User: HPr, the phosphocarrier protein from Bacillota, carries its phosphate on a histidine. That residue lies in the site covered by this antibody Fv design.

The target is: MVEFTTTVGFEEGLHARPAAELVKVCQKALADIKIIKDDLEVNPKSILGILTLGAAHGDKIRILVNGSDENDVAKNLKAFFNK

The starting design is: VH: QVQLPESGPRLVKPSETLSLTCSVSGELNSPSNDRWTWIRQHPGKGLEWIGNINKSGKARYSPSLKTRLTISIDTSKNQFYLRLNSATAADTAVYYCARRGLFELDPDDQVFIMDVWGQGTTVTVSS VL: DIVMTQSPLSLPVTPGEPASISCRSSQSDEYDYLSLLLDWYLQKPGQSPQLLIYLLSKRASGVPDRFSGSGSGTYFTLKISRVEAEDVGVYYCMQFFGYLLTFGQGTKVEIK

The predicted pose of the binder on its target:
């Protein structure tokens, strides 16, 4: 399992284009992924999960990745949030 | 069945703090991460979201009210609170508390729905 | 900020006939995900608001099937296939974006 914290740097938060891109990145993973904000845990392979999270610009989130490709997925997610 | 009675002074003088309590008939410290919500309705006008709070005390506020607004929660009393500083006549409204409940549609999907509303309490800001 | 604009603001109806209420959002996205975050509420005279429709088109518990929601992009519609006397009140659309809940100004439905 890989766990890390990152900050939502997108002006629109995790909505619109950033949300669509995030769900695509997560759906390519074999690993299970959880994103946690304010004690709410969602599955980011679902667009409804990402939108329900309600993450805004500047919010800190925790990401948990567990599976055979967890290291590659975590690397891709870190790159996604550093754009 | 969850009930959400609102209580507090019905008359508030200008410049004073508007303070309301929502008492939850069920348990606030449920396993779900519900958002306990304040909404108001000005005379003859529509609904306006004020803000909400979860059981951990993480509050979100309407940008228009943020500088005057505090929402807090006491899970041991099954209550959450609204404080709006520096009240003016523009704050005269019916105030509702509501539950924005977190529901599972399936193992992977969750959604908030605002399924339970209080009865509302009228607060007048007048000298 | 999102602005939700309802039309009409007043809707006189005849029982047994269909009715339609529209709601427009000032916010859209390329993938139309915001349309999923649309709810409808009814406030009957002298009552608190009650949920009718969530997730664009899903009826809340106990809501008759004469109520239906639809839409895409920035344009959303609530339809009542056959209006009944108990359907009078003010109807509100609401969209969730980020942490913000934004209501339309309401549509008053009354028997003419």
């Amino acid at each position: 399992m890989v766990e890390f914290t990152t900050t939502v740097g997108f002006e629109e938060g995790l909505h619109a284009r950033p949300a669509a891109e995030l769900v695509k990145v997560c759906q390519k993973a074999l690993a299970d992924i959880k994103i946690i904000k304010d004690d709410l845990e969602v599955n980011p392979k679902s667009i409804l999960g990402i939108l329900t999270l309600g993450a805004a610009h500047g919010d800190k989130i925790r990401i948990l990745v567990n599976g055979s490709d967890e290291n590659d997925v975590a690397k891709n997610l870190k790159a996604f949030f550093n754009k | 069945q969850v009930q959400l009675p609102e209580s507090g002074p019905r008359l508030v003088k200008p410049s004073e703090t508007l303070s309301l309590t929502c008492s939850v008939s069920g348990e606030l410290n449920s396993p779900s991460n519900d958002r306990w919500t304040w909404i108001r309705q000005h005379p003859g006008k529509g609904l306006e979201w004020i803000g909400n709070i979860n059981k951990s005390g993480k509050a979100r506020y309407s940008p228009s009210l943020k500088t005057r607004l505090t929402i807090s929660i006491d899970t041991s009393k099954n209550q959450f609170y609204l404080r709006l500083n520096s009240a003016t006549a523009a704050d005269t409204a019916v105030y509702y508390c509501a539950r924005r409940g977190l529901f599972e549609l399936d193992p992977d999907d969750q959604v908030f729905i605002m399924d339970v509303w209080g009865q509302g309490t009228t607060v007048t800001v007048s000298s | 900020d999102i602005v939700m604009t309802q039309s009409p603001l007043s809707l006189p109806v005849t029982p047994g006939e269909p009715a339609s209420i529209s709601c427009r959002s000032s916010q859209s996205d390329e993938y139309d995900y915001l349309s999923l975050l649309l709810d409808w509420y009814l406030q009957k005279p002298g009552q608190s608001p009650q949920l009718l429709i969530y997730l664009l088109s899903k009826r809340a518990s106990g809501v008759p099937d004469r109520f239906s929601g639809s839409g895409s992009g920035t344009y959303f519609t609530l339809k009542i296939s056959r209006v009944e006397a108990e359907d009078v009140g003010v109807y509100y659309c609401m969209q969730f974006f980020g942490y913000l809940l934004t209501f339309g100004q309401g549509t008053k439905v009354e028997i003419k």

How should I read what follows?

Model: All structures and binding effects here are predicted by computation, and none is measured. Numbering runs sequentially along each chain. Antibody residues are marked heavy-chain or light-chain, and unmarked ones, like that histidine, H15, belong to the target. Each variant is compared with the reference, the best design so far.

User: What do light-chain Y31R, F97H and G98M do?

Model: This variant is predicted to bind more weakly. In CDR-L1, light-chain Y31 lies against the helix bearing A16, R17 and A20, whereas arginine only grazes A16, and the salt bridge from light-chain E30 to R17 disappears. Both new CDR-L3 side chains touch H15, but light-chain 98 loses its backbone hydrogen bond there. No single mutation can be blamed.

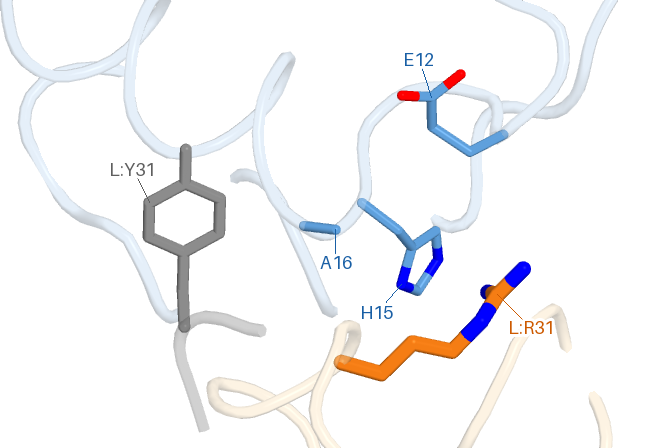
Light-chain Y31R near target E12, H15 and A16, with the old binder overlaid on the new pose; close-ups show old side chains gray, new ones orange and target residues blue. In every panel, a dashed line is a polar contact in that particular model; the description keeps to bonds found in a majority of the models.

User: And heavy-chain F112Y with light-chain G98Y?

Model: Predicted binding is reduced. In CDR-H3, heavy-chain F112 rests on L40 and T52; tyrosine keeps L40 but meets T52 through a backbone hydrogen bond instead. The light-chain tyrosine trades a backbone bond to H15 for packing against H15 and A56. Other CDR-H3 contacts with L40, N43 and L48 vanish, suggesting that the added bulk shifts the loop.

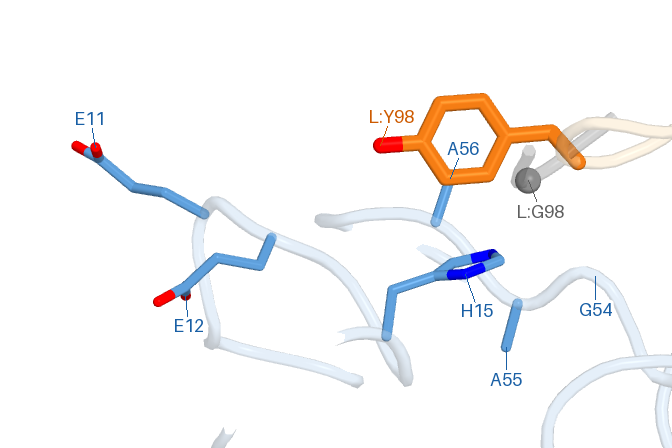
Light-chain G98Y with target E11, E12, H15, G54, A55 and A56.

User: What about heavy-chain L105F with light-chain F97Q?

Model: The pair scores below the reference. Heavy-chain F105 reaches L48, which leucine only brushes, but light-chain Q97 gives up the ring's contact with H15, and heavy-chain L102 leaves L40. The new packing apparently fails to offset the losses.

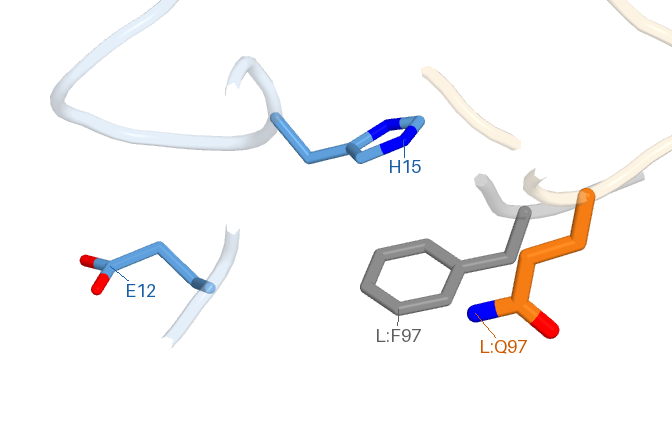
Light-chain F97Q with target E12 and H15.

User: How do heavy-chain L105N and light-chain L37Q fare?

Model: They give a predicted loss. Heavy-chain N105 has no lasting contact, while light-chain Q37 still sits against L51. Both put polar amides in place of leucines beside the hydrophobic patch of L48 and L51, which probably suits it poorly.

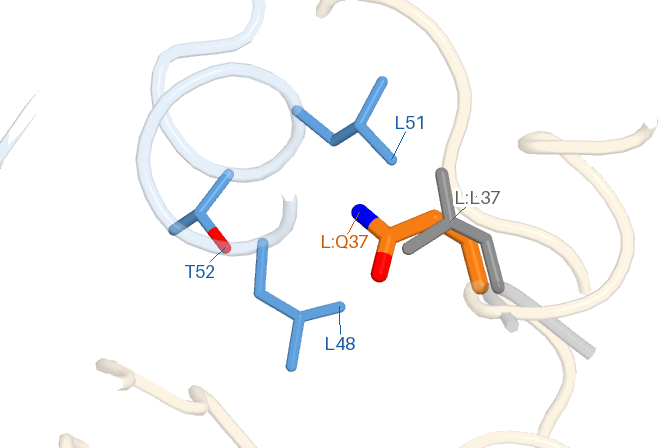
Light-chain L37Q with target L48, L51 and T52.

User: Suppose we take heavy-chain R60Y and P107S?

Model: Predicted binding is improved, and both mutations enter the reference. In CDR-H2, heavy-chain R60 forms salt bridges with D38 and D59 but lies close to the positive K37. Tyrosine packs against D38 and hydrogen-bonds to it, plausibly avoiding that repulsion. Heavy-chain 107 makes no stable contact either way, though replacing proline could alter the loop, so the credit stays shared.

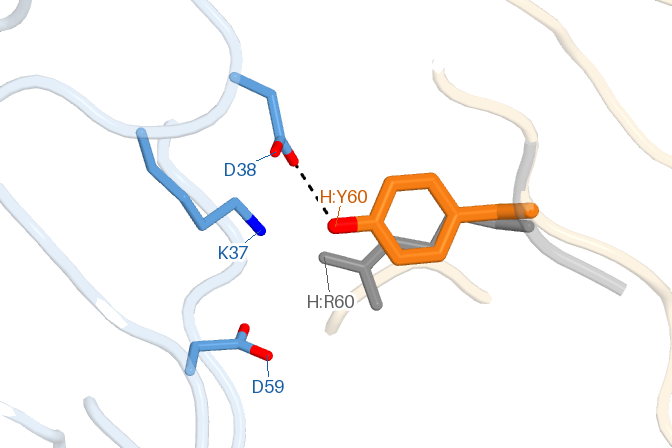
Heavy-chain R60Y with target K37, D38 and D59.

User: What comes of heavy-chain V111M and light-chain L34F?

Model: This variant scores below the new reference. Heavy-chain 111 only skims T52 with either side chain, and light-chain F34 makes fuller contact with H15 than leucine does. The contacts do not explain the drop.

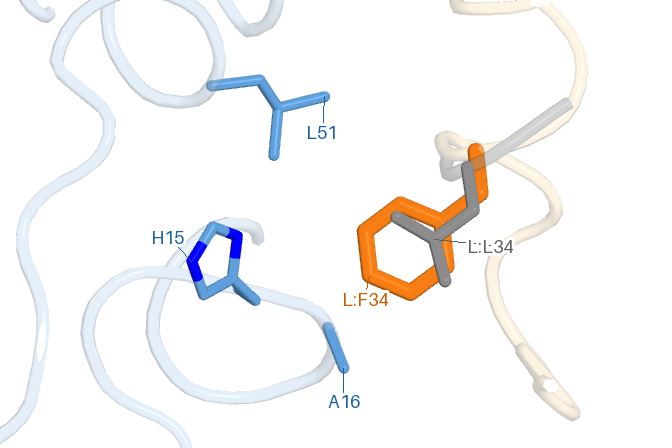
Light-chain L34F with target H15, A16 and L51.

User: And heavy-chain N33K with light-chain Y33N?

Model: The design is predicted to bind more tightly, so both are carried forward. In CDR-H1, heavy-chain K33 keeps the hydrogen bond to the D39 backbone and adds packing, while heavy-chain R35 gains a salt bridge to D39. Positive charge seems suited to this acidic loop. Light-chain N33 gives up tyrosine's contacts with A19 and A20, keeps I47 and L51, and bonds to the A16 backbone. Either mutation could be responsible.

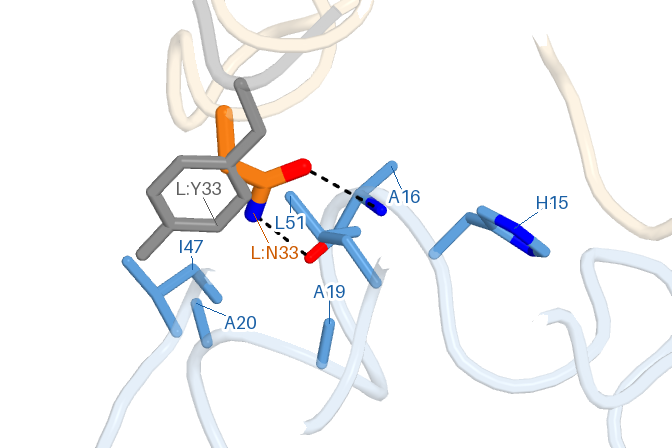
Light-chain Y33N with target H15, A16, A19, A20, I47 and L51.

User: What happens with heavy-chain R35K plus light-chain N33F and L34Y?

Model: Predicted binding falls. Heavy-chain K35 keeps the charge but loses the D39 salt bridge, perhaps for lack of arginine's reach, and hydrogen bonds from heavy-chain N54 to D39 and heavy-chain Y60 to D38 go too. Light-chain F33 swaps the A16 backbone bond for contact with A20, and light-chain Y34 bonds to H15 and A16. Those additions apparently cannot compensate.

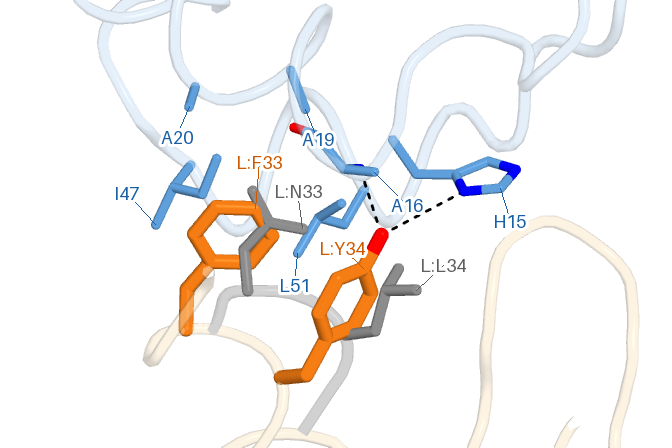
Light-chain N33F and L34Y with target H15, A16, A19, A20, I47 and L51.

User: What about light-chain L34Y with heavy-chain D108N?

Model: Predicted binding is essentially unchanged, and the reference stands. The tyrosine extends leucine's H15 contact to A16. Heavy-chain D108 has no stable partner in the reference, and asparagine merely grazes N43, so the interface changes little.

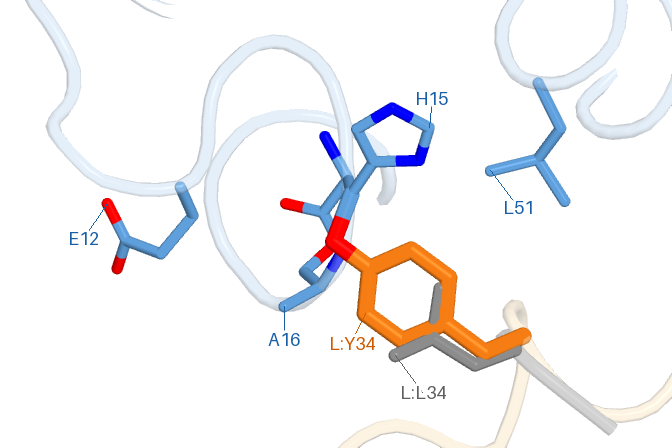
Light-chain L34Y with target E12, H15, A16 and L51.

User: How do light-chain Y31R and F97Q behave together?

Model: They score about level with the reference and are not kept. Light-chain R31 abandons the helix packing and sits near the like-charged R17, while light-chain Q97 stays against H15. Light-chain N33 loses A16 and I47, but light-chain L34 picks up A20 and I47, and heavy-chain L102 regains L40. That rearrangement may balance the cost.

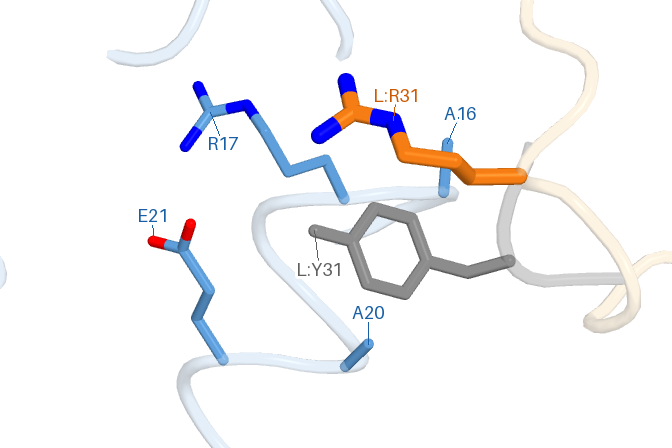
Light-chain Y31R with target A16, R17, A20 and E21.

User: And heavy-chain R35I with light-chain N33V?

Model: Weaker binding is predicted. Isoleucine cannot form the D39 salt bridge, and the same heavy-chain hydrogen bonds to D38 and D39 disappear as with lysine, suggesting that arginine organizes this region. Light-chain V33 also loses L51 and the A16 backbone bond, so it may contribute.

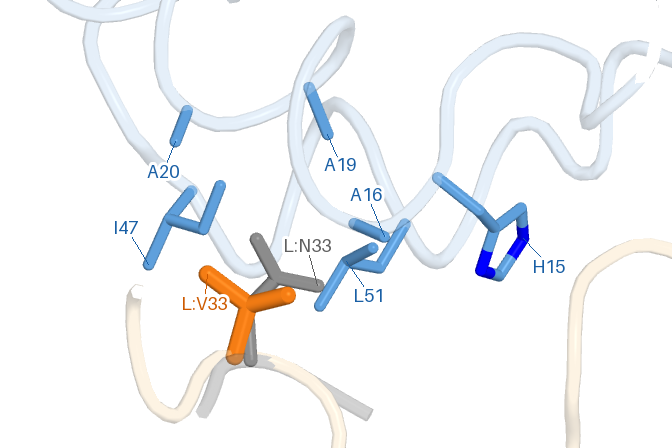
Light-chain N33V with target H15, A16, A19, A20, I47 and L51.

User: What do heavy-chain D109N and F112L do alongside light-chain G98S?

Model: The result is a predicted loss. Heavy-chain N109 keeps the hydrogen bond to S46 and the contact with L48, and light-chain S98 keeps its backbone bond to H15. Heavy-chain L112, however, hardly reaches L40 or T52. Losing the broad ring is a plausible cause, though it is not isolated.

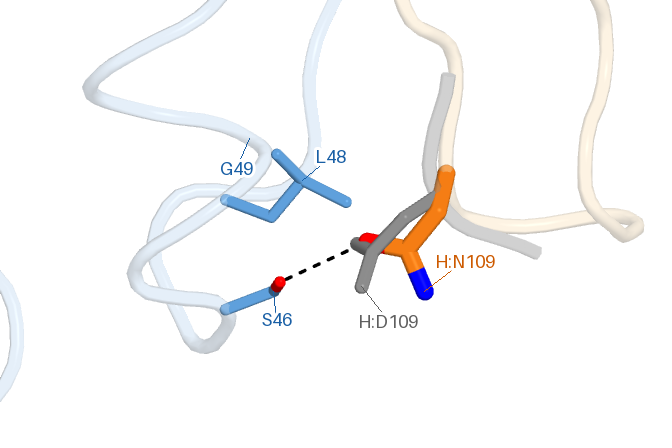
Heavy-chain D109N with target S46, L48 and G49.

User: What about heavy-chain Q110V with light-chain L34Y and G98L?

Model: This variant scores above the reference and replaces it, with all three mutations. Heavy-chain V110 retains the bond to T52, which uses its backbone. Light-chain Y34 moves from leucine's spot beside H15 onto A20, I47 and L51, as light-chain N33 withdraws from A16 and I47. Light-chain L98 exchanges the H15 backbone bond for packing on G54 and A56. Broader nonpolar coverage probably helps, and since light-chain L34Y brings no predicted gain in its earlier combinations, its partners appear to matter.

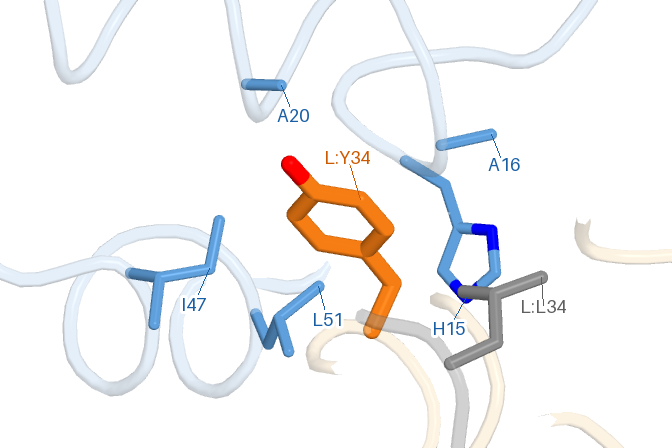
Light-chain L34Y with target H15, A16, A20, I47 and L51.

User: Suppose light-chain L98G is paired with heavy-chain D109N?

Model: Predicted binding is reduced. Glycine recovers the H15 backbone bond but vacates G54 and A56, while light-chain Y34 loses L51 and light-chain L37 loses L48. This suggests that leucine supports the wider packing. Heavy-chain N109 again keeps its contacts, but both variants containing it score lower, so the lost charge may matter too.

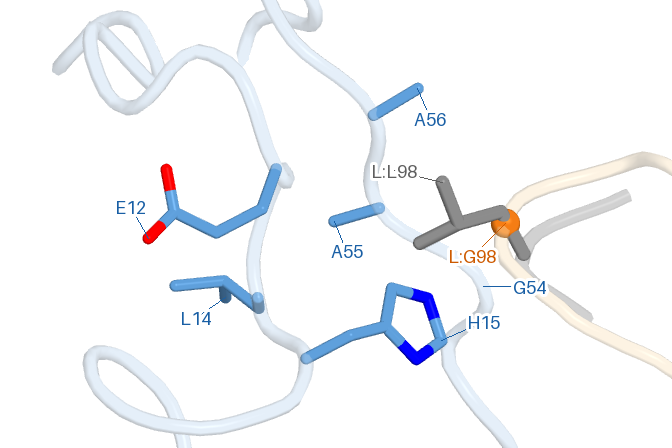
Light-chain L98G with target E12, L14, H15, G54, A55 and A56.

User: And heavy-chain S30P with light-chain F96R?

Model: There is no clear change in predicted binding, so neither is adopted. Heavy-chain 30 has no lasting contact before or after. In CDR-L3, light-chain R96 replaces the ring's packing on T52 with a hydrogen bond to that residue's backbone, seemingly an even trade.

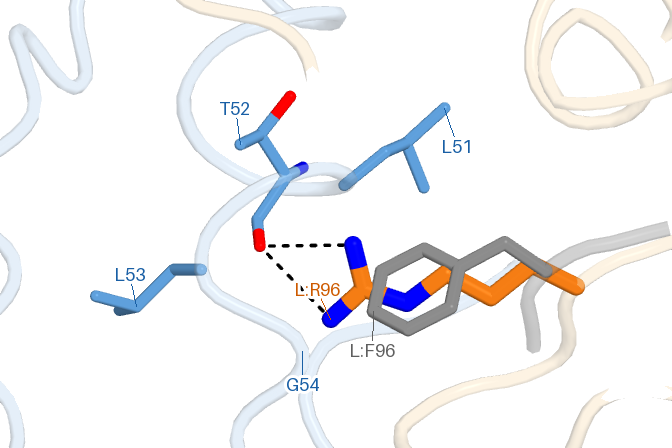
Light-chain F96R with target L51, T52, L53 and G54.

User: How do heavy-chain V111K and F112I fare?

Model: The variant is predicted to bind far more weakly. Heavy-chain K111 loses valine's faint contact with T52, and heavy-chain I112 touches T52 but not L40. The salt bridge from heavy-chain R35 to D39 and the contact between light-chain L98 and A56 also go. Removing the ring while adding a neighboring charge may unsettle CDR-H3.

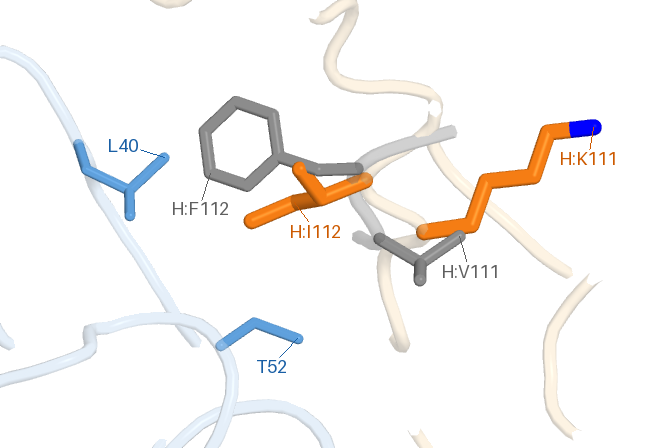
Heavy-chain F112I and V111K with target L40 and T52.

User: Which design is best overall?

Model: The one carrying heavy-chain N33K, R60Y, P107S and Q110V with light-chain Y33N, L34Y and G98L. It scores far above the start, and its interface is predicted with confidence.

Its sequence is: VH: QVQLPESGPRLVKPSETLSLTCSVSGELNSPSKDRWTWIRQHPGKGLEWIGNINKSGKAYYSPSLKTRLTISIDTSKNQFYLRLNSATAADTAVYYCARRGLFELDSDDVVFIMDVWGQGTTVTVSS VL: DIVMTQSPLSLPVTPGEPASISCRSSQSDEYDNYSLLLDWYLQKPGQSPQLLIYLLSKRASGVPDRFSGSGSGTYFTLKISRVEAEDVGVYYCMQFFLYLLTFGQGTKVEIK

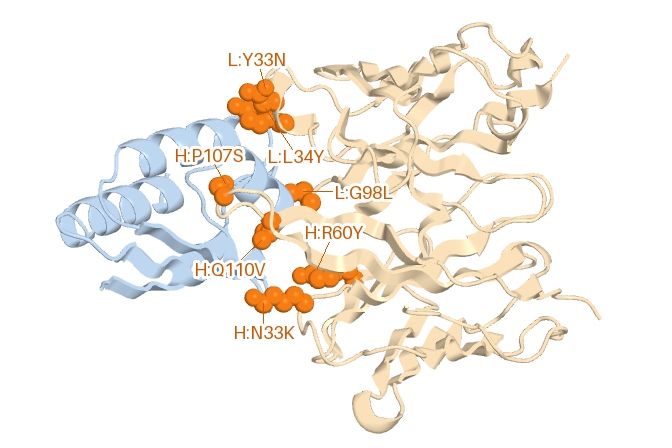
The whole final complex, with the target pale blue, the binder pale orange and side chains that differ from the start as orange spheres.

User: What does this target want from a binder?

Model: The predictions favor polar partners at its acidic loop and nonpolar cover across the rest, though combined mutations leave individual contributions uncertain. D39 takes arginine at heavy-chain 35, supported by heavy-chain K33 and N54. D38 takes tyrosine at heavy-chain 60, which keeps a positive charge away from K37. Phenylalanine at heavy-chain 112 spans L40 and T52, and heavy-chain D109 bonds to S46.

The surface formed by A20, I47, L48 and L51 suits light-chain Y34, L37 and L55, while G54 and A56 suit leucine at light-chain 98. Light-chain Y31 and F97 cover the R17 helix and H15, but these rings, like light-chain F96, appear more replaceable.

The predictions argue against replacing heavy-chain R35 or F112, neutralizing heavy-chain D109, putting lysine at heavy-chain 111, or swapping the leucines beside L48 and L51 for amides.